Shaping a minibinder against an N-acetyltransferase domain

The surface this binder covers is built around a short target helix, with strands and arginine-bearing loops on either side. It belongs to an N-acetyltransferase domain-containing protein, and the 65-residue minibinder meets it with helices and a long tail loop.

Target sequence: MHLTFETTDNPDPKDERFIETHLSAFNDADVGASGKRQLSVFVRDGTGTVAAGISGYTAWGWLYVQRLWVSESLRGQRMAGRMLEQAEREAIARGCHGAFIDTFNPSAAKAYLRQGYHPFGALDDFPAGRSRIFLQKRLGEGSGRR

Starting binder: NEFDYPEEEFLAVLEAHEGGSVSPEYAREMVRFVIELARKLGWTKAQLKALLASDDPFLPVPAKQ

Predicted complex (target, then binder):
Amino acid sequence: MHLTFETTDNPDPKDERFIETHLSAFNDADVGASGKRQLSVFVRDGTGTVAAGISGYTAWGWLYVQRLWVSESLRGQRMAGRMLEQAEREAIARGCHGAFIDTFNPSAAKAYLRQGYHPFGALDDFPAGRSRIFLQKRLGEGSGRR
Amino acid sequence: NEFDYPEEEFLAVLEAHEGGSVSPEYAREMVRFVIELARKLGWTKAQLKALLASDDPFLPVPAKQ
Repeated sequence: MHLTFETTDNPDPKDERFIETHLSAFNDADVGASGKRQLSVFVRDGTGTVAAGISGYTAWGWLYVQRLWVSESLRGQRMAGRMLEQAEREAIARGCHGAFIDTFNPSAAKAYLRQGYHPFGALDDFPAGRSRIFLQKRLGEGSGRR
Repeated sequence: NEFDYPEEEFLAVLEAHEGGSVSPEYAREMVRFVIELARKLGWTKAQLKALLASDDPFLPVPAKQ
């Protein structure tokens, strides 16, 4: 049997789908379906234009908050925490027990701690000169239950 | 010293900003976390106090000198 290793930054979509399909099949048999669902929170102004928002997804009992943005006109109003509360409430309704978020922005990390997220890891120089902080929050039940 | 980070001084700034709405455990966790960030970024006391007294999640990070 002869094997060839191909390294590429422009993969054939069929080869990408092959890996995705087989890994998903294994994971579904191993731990059940992911239940992946998009979750977004949008704050709209009087014209219907988005002025702040969260985008992410829930899967395997966790909310991943992928993006969070607050327009300059809404900053200083704790909008990050208010949007996170909405996302967390929806995730709890979906049966999630945890949420996580990452940032290299110190002010965003502070906002996440204020909303009850706690650091659990970091990657230095991602980007150069910054630490990317990963934070998590348990949803549904308070921490410290026995 | 502008790079000295006395924990109690920053707890006072945070608690004044919050108006007493947060637990002592949260306040200490927050202060310790941001002090460690400030050490990595080379922030002054004034810059750290500005972070603690702000609700802006996108406060600009000062350039290093």

All structures and binding effects described here are computed predictions, and none comes from an experiment. Each step alters the template, the best design so far. Substitutions are always in the binder, and every residue numbered above 65 belongs to the target.

What happens when L37→K in the second helix is combined with D56→R in the tail?

Prediction: binding is much weaker, and the variant has no reliable placement. L37 lay against the target's P106, and D56 against R75. Charge beside a proline ring and one arginine facing another are both plausible problems, but their effects cannot be separated. The starting design remains the template.

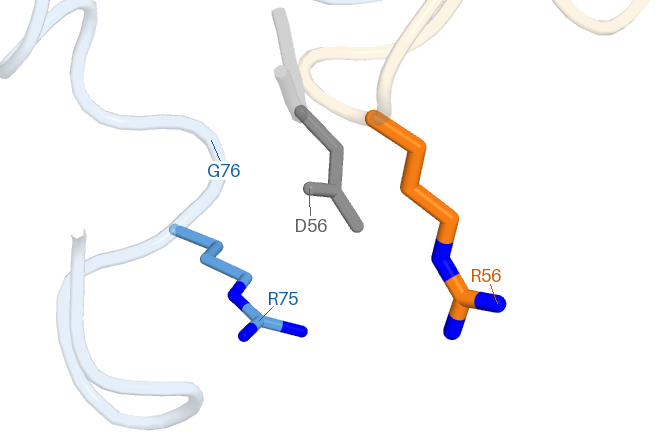
D56→R near target R75 and G76, with the variant overlaid on the earlier pose; in the close-ups, old side chains are gray, new ones orange and target residues blue. The close-ups each come from a single predicted structure, whose polar contacts are dashed; the description keeps to bonds found in a majority of the models.

How does H17→Q, in the first helix, affect binding?

Prediction: it greatly diminishes binding, leaving no dependable pose. H17 only grazed the target's R78, so its contacts do not explain so large a loss. Histidine stays.

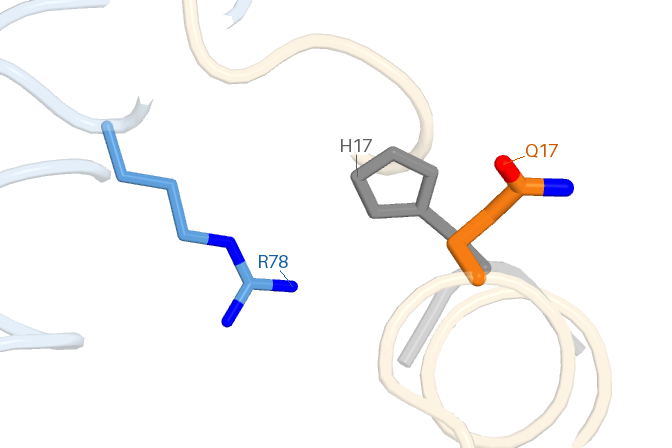
H17→Q beside target R78.

What about L51→Q in the third helix together with L59→S in the tail?

Prediction: binding is much weaker, with no settled arrangement of the complex. L51 rested against the target's S107 and K110 and made a backbone hydrogen bond with K110, while L59 just brushed S107. Smaller nonpolar surfaces at both sites may be responsible, though neither change can be singled out. Both leucines stay.

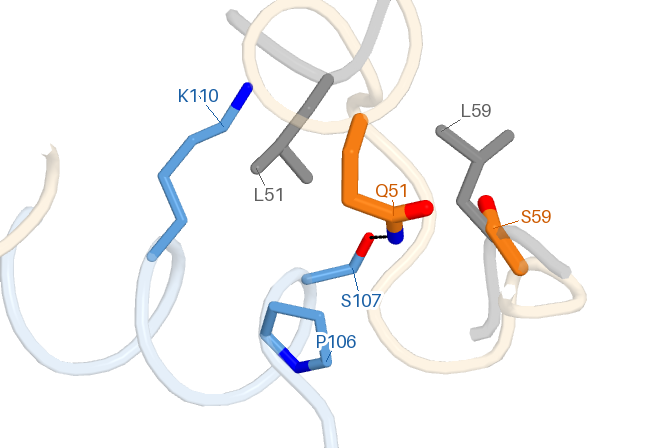
L51→Q and L59→S with target P106, S107 and K110.

What does L59→F do on its own?

Prediction: binding is weaker. F59 makes a backbone hydrogen bond with the target's S107, and binder D55 gains a salt bridge to R114, but neighboring F58 loses contact with L68. The added ring may shift the tail at F58's expense. The template is unchanged.

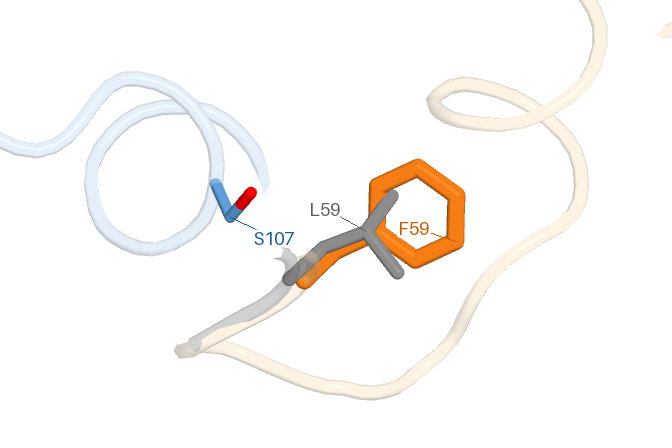
L59→F next to target S107.

Next comes Y26→R in the second helix. Which way does binding move?

Prediction: the substitution boosts binding. Tyrosine leaned on the target's R114, whereas arginine reaches G116 in the adjoining loop. Binder E18 now lies against R114, S21 hydrogen-bonds to R78 and V34 meets K110, although P57 leaves V70. A long, flexible side chain may let the surrounding residues settle better. This variant becomes the template.

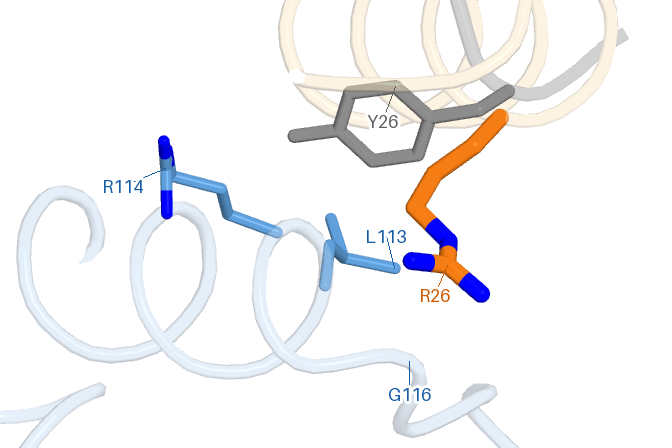
Y26→R among target L113, R114 and G116.

Does K64→Q, near the tail's end, make a difference?

Prediction: binding is essentially unchanged. Lysine had no consistent partner, and glutamine only skims the target's G129, suggesting that this side chain contributes little. K64 is retained.

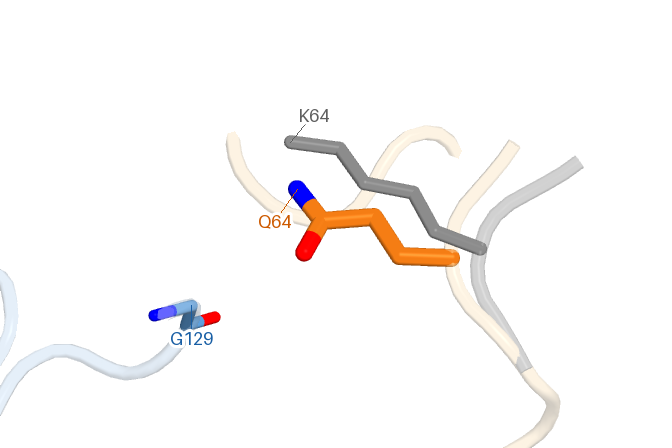
K64→Q near target G129.

What follows from E18→Q in the first helix?

Prediction: binding is far weaker, and no trustworthy pose emerges. E18 formed salt bridges with the target's R78 and R114. Glutamine has nearly the same shape but no charge, so the negative charge is probably what holds these arginines. The template keeps E18.

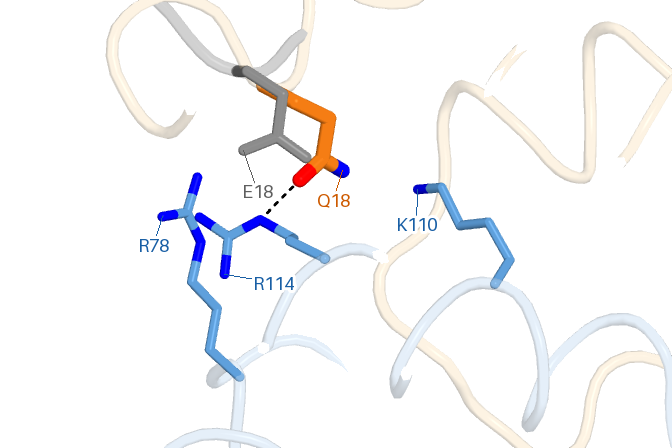
E18→Q with target R78, K110 and R114.

How does the third helix respond to L52→I?

Prediction: binding stays about the same. Either residue makes a backbone hydrogen bond with the target's K110, which needs no particular side chain. Binder R26 gains hydrogen bonds to the backbone of G116 and Y117, while M30 and L51 lose side-chain contact with K110. The substitution is not adopted.

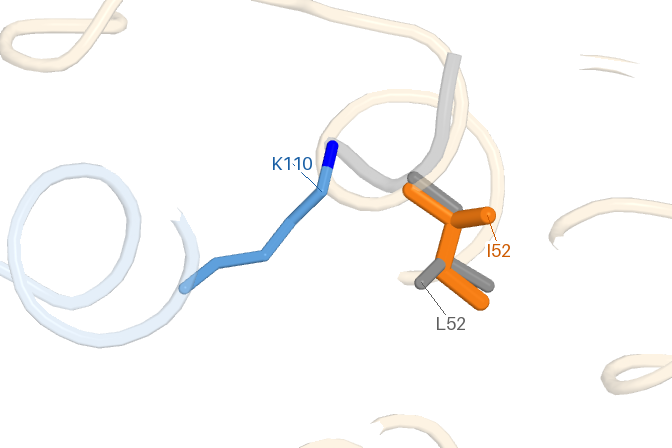
L52→I beside target K110.

What comes of pairing E29→M with L41→Y, both in the second helix?

Prediction: binding is stronger. Position 29 trades a hydrogen bond to the target's H118 for nonpolar contact with L113. L41 had only glancing contact with P106, G129 and R130, whereas tyrosine lies along R130 and hydrogen-bonds to the S131 backbone. Binder L59 also gains a backbone hydrogen bond with S107, while V61 loses contact with R130. Both new side chains look well matched to their surroundings, and either could account for the gain. Both enter the template.

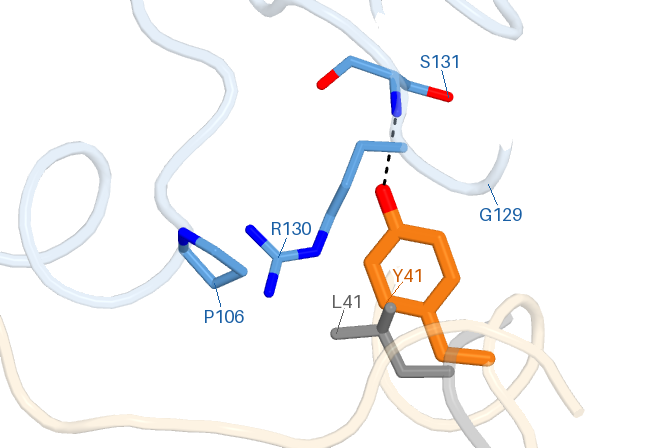
L41→Y with target P106, G129, R130 and S131.

How does the design fare with E18→K and, in the tail, D55→E?

Prediction: the pair sharply diminishes binding, and the binder cannot be placed with confidence. E18 paired with the target's R78 and R114, while D55 formed a salt bridge with R78 and touched G76. Since merely neutralizing E18 was so costly, reversing its charge is the likelier cause, and the effect of lengthening D55 remains unknown. Neither is kept.

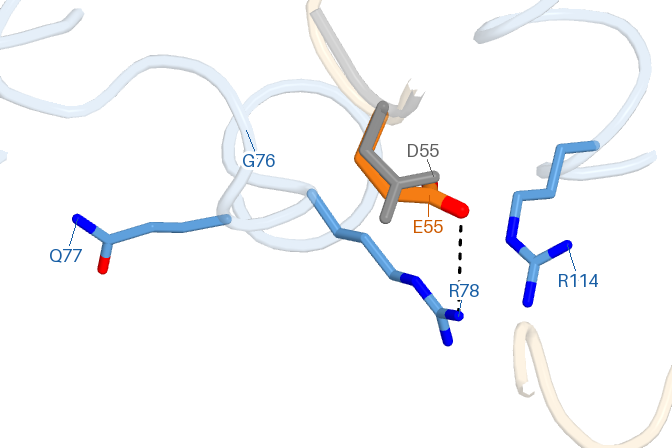
D55→E with target G76, Q77, R78 and R114.

What if Y41→Q is made alongside L59→A?

Prediction: binding is weaker. Glutamine only brushes the target's G129 and R130, giving up tyrosine's close fit and its bond to S131. A59 preserves the backbone hydrogen bond with S107. Binder D56 gains a salt bridge to R75 and P57 meets A108, without making up the difference. The contacts point toward the lost tyrosine, though alanine may contribute. The template stands.

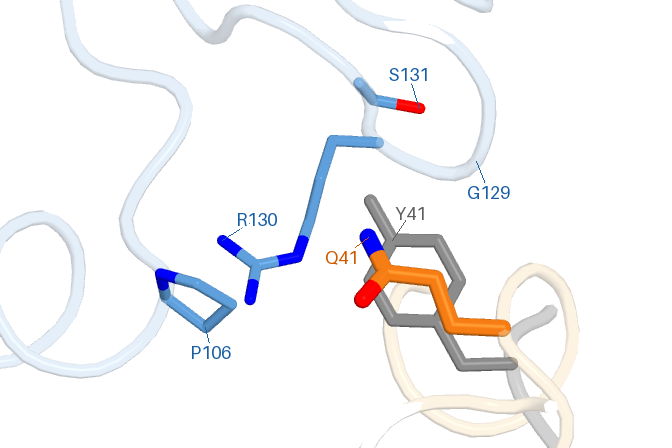
Y41→Q with target P106, G129, R130 and S131.

What is the effect of L51→Y in the third helix?

Prediction: binding is much weaker. Leucine fitted against the target's P106 and K110. Tyrosine keeps the backbone bond with K110 but rests on S107 instead. Although binder P57 regains V70, F33 loses P119 and Y41 loses both R130 and S131. The larger, polar-tipped ring may displace the second helix. L51 stays.

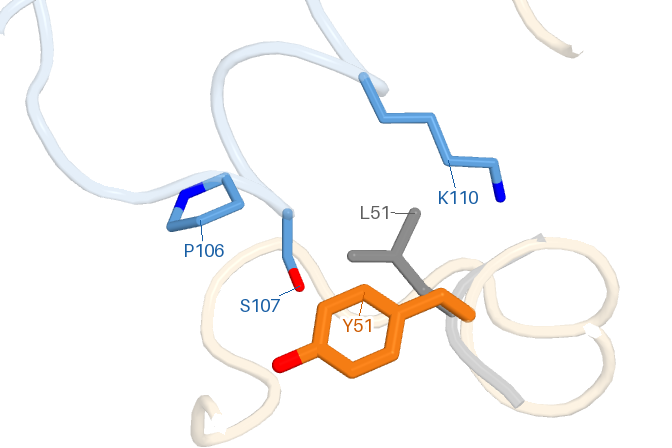
L51→Y with target P106, S107 and K110.

Where does P57→D, in the tail, take the design?

Prediction: it diminishes binding. Aspartate retains the backbone pairing with the target's A108, touches A80 and hydrogen-bonds to the backbone of M79 and A80. However, proline's backbone bond with N105 disappears, and binder L51 shifts from K110 to S107. Proline's rigidity may help shape this loop, and it remains in the template.

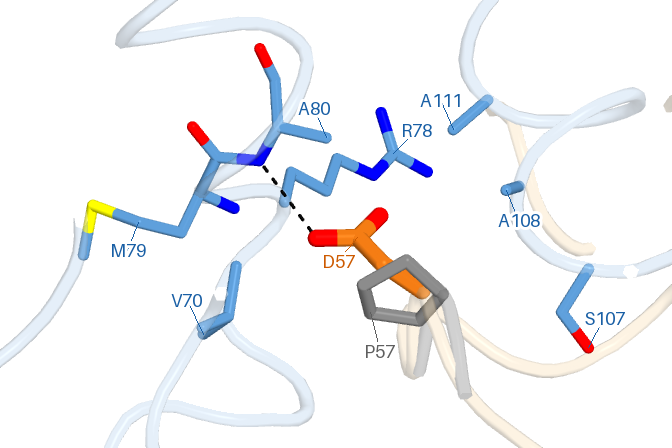
P57→D among target V70, R78, M79, A80, S107, A108 and A111.

With M29 and Y41 now present, what does R26→Y do?

Prediction: binding is far weaker. Tyrosine replaces arginine's contact with the target's G116 by touching L113, H118 and R146 and hydrogen-bonding to the L113 backbone. Binder V22 meets R146 and Y41 meets P106, but S21 loses its bond to R78 and M30 leaves L113. As in the earlier comparison, the ring may hinder its neighbors, so a busier side chain need not make a better interface. R26 stays.

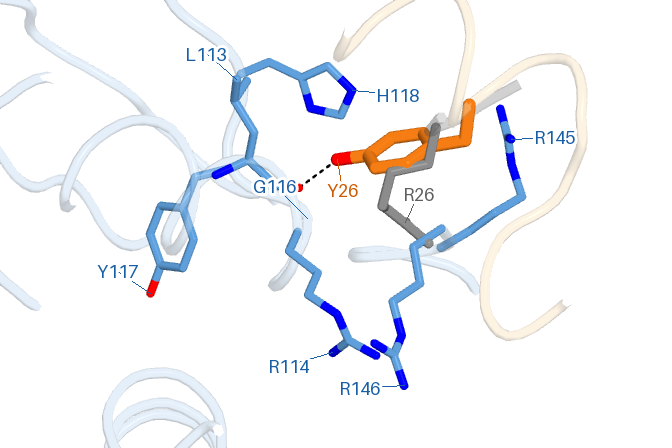
R26→Y with target L113, R114, G116, Y117, H118, R145 and R146.

How does F58→V in the tail play out?

Prediction: binding is weaker. Phenylalanine covered the target's L68, W69, V70 and R75, whereas valine is left with backbone hydrogen bonds to N105 and S107. Binder D56 picks up bonds to the G76 and Q77 backbone, but P57 loses N105 and L51 leaves K110 for S107. Valine is probably too short to cover this largely nonpolar patch. F58 is retained.

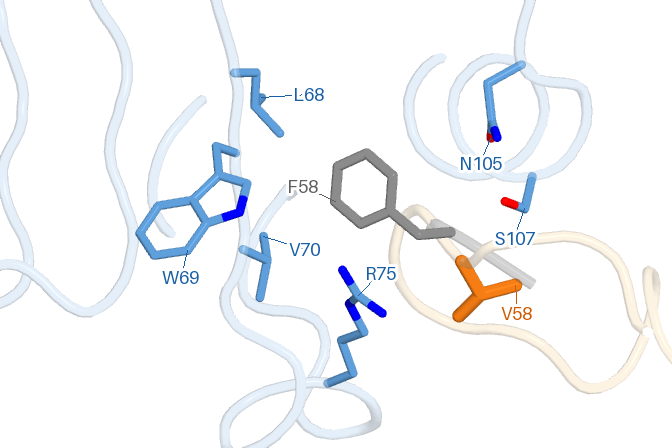
F58→V with target L68, W69, V70, R75, N105 and S107.

And V34→F in the second helix?

Prediction: the substitution boosts binding. Valine scarcely reached the target's K110, while phenylalanine spans P106, K110 and L113. Binder L37 loses contact with P106 and S21 loses a hydrogen bond to R114. The ring appears to fill unused space, burying nonpolar surface that includes the lysine's hydrocarbon stem. F34 joins the template.

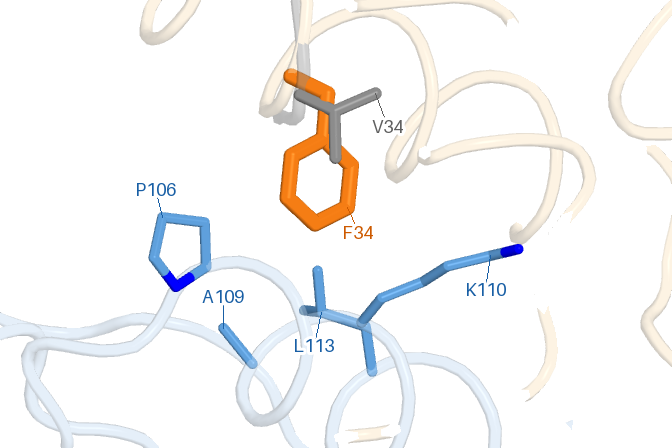
V34→F with target P106, A109, K110 and L113.

What changes with K40→R, also in the second helix?

Prediction: binding is about level. Both side chains form a salt bridge with the target's D124 and a hydrogen bond with S131, so either positive group seems to serve. The template keeps lysine.

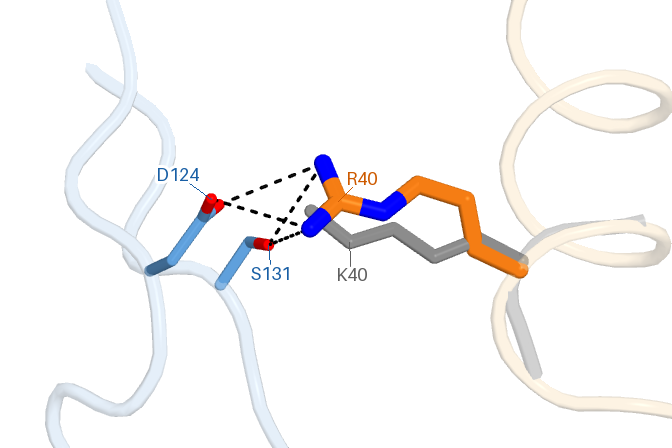
K40→R with target D124 and S131.

The best design carries Y26→R, E29→M, V34→F and L41→Y. Its modelled interface is confident, and its predicted binding is much stronger than that of the starting design.

Final binder: NEFDYPEEEFLAVLEAHEGGSVSPERARMMVRFFIELARKYGWTKAQLKALLASDDPFLPVPAKQ

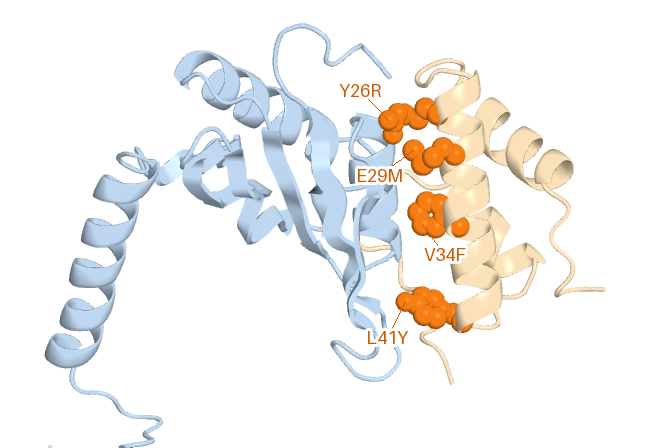
The final complex, with the target pale blue, the binder pale orange and side chains that differ from the start as orange spheres.

For this target, the predictions favor a nonpolar center with well-placed charges around it. Binder M29, M30, F33, F34, W43 and L51 together cover the target's P106, K110 and L113, with F33 extending to P119 and I133. Position 34 benefits from an aromatic ring, while position 51 does best with leucine. In the tail, the predictions favor proline at 57 and a large hydrophobic side chain at 58 against the target's L68, W69 and V70.

Around that center, they favor a negative charge at binder position 18 for the target's R78 and R114, with D55 also pairing with R78. Arginine suits position 26, where it hydrogen-bonds in the final model to the target backbone at L113, Y117 and R146. Lysine or arginine at 40 matches D124, and tyrosine at 41, introduced together with M29, fits R130 and S131. Positions 52 and 64 tolerate the substitutions tried.

The predictions argue against removing the charge at 18, shrinking F58, putting aspartate at 57, or placing tyrosine at 26 or 51 or phenylalanine at 59. They also disfavor glutamine at 17 and the combination of positive charges at 37 and 56. Several weaker predicted binders gained new hydrogen bonds, so each substitution is best judged by what happens across the whole interface.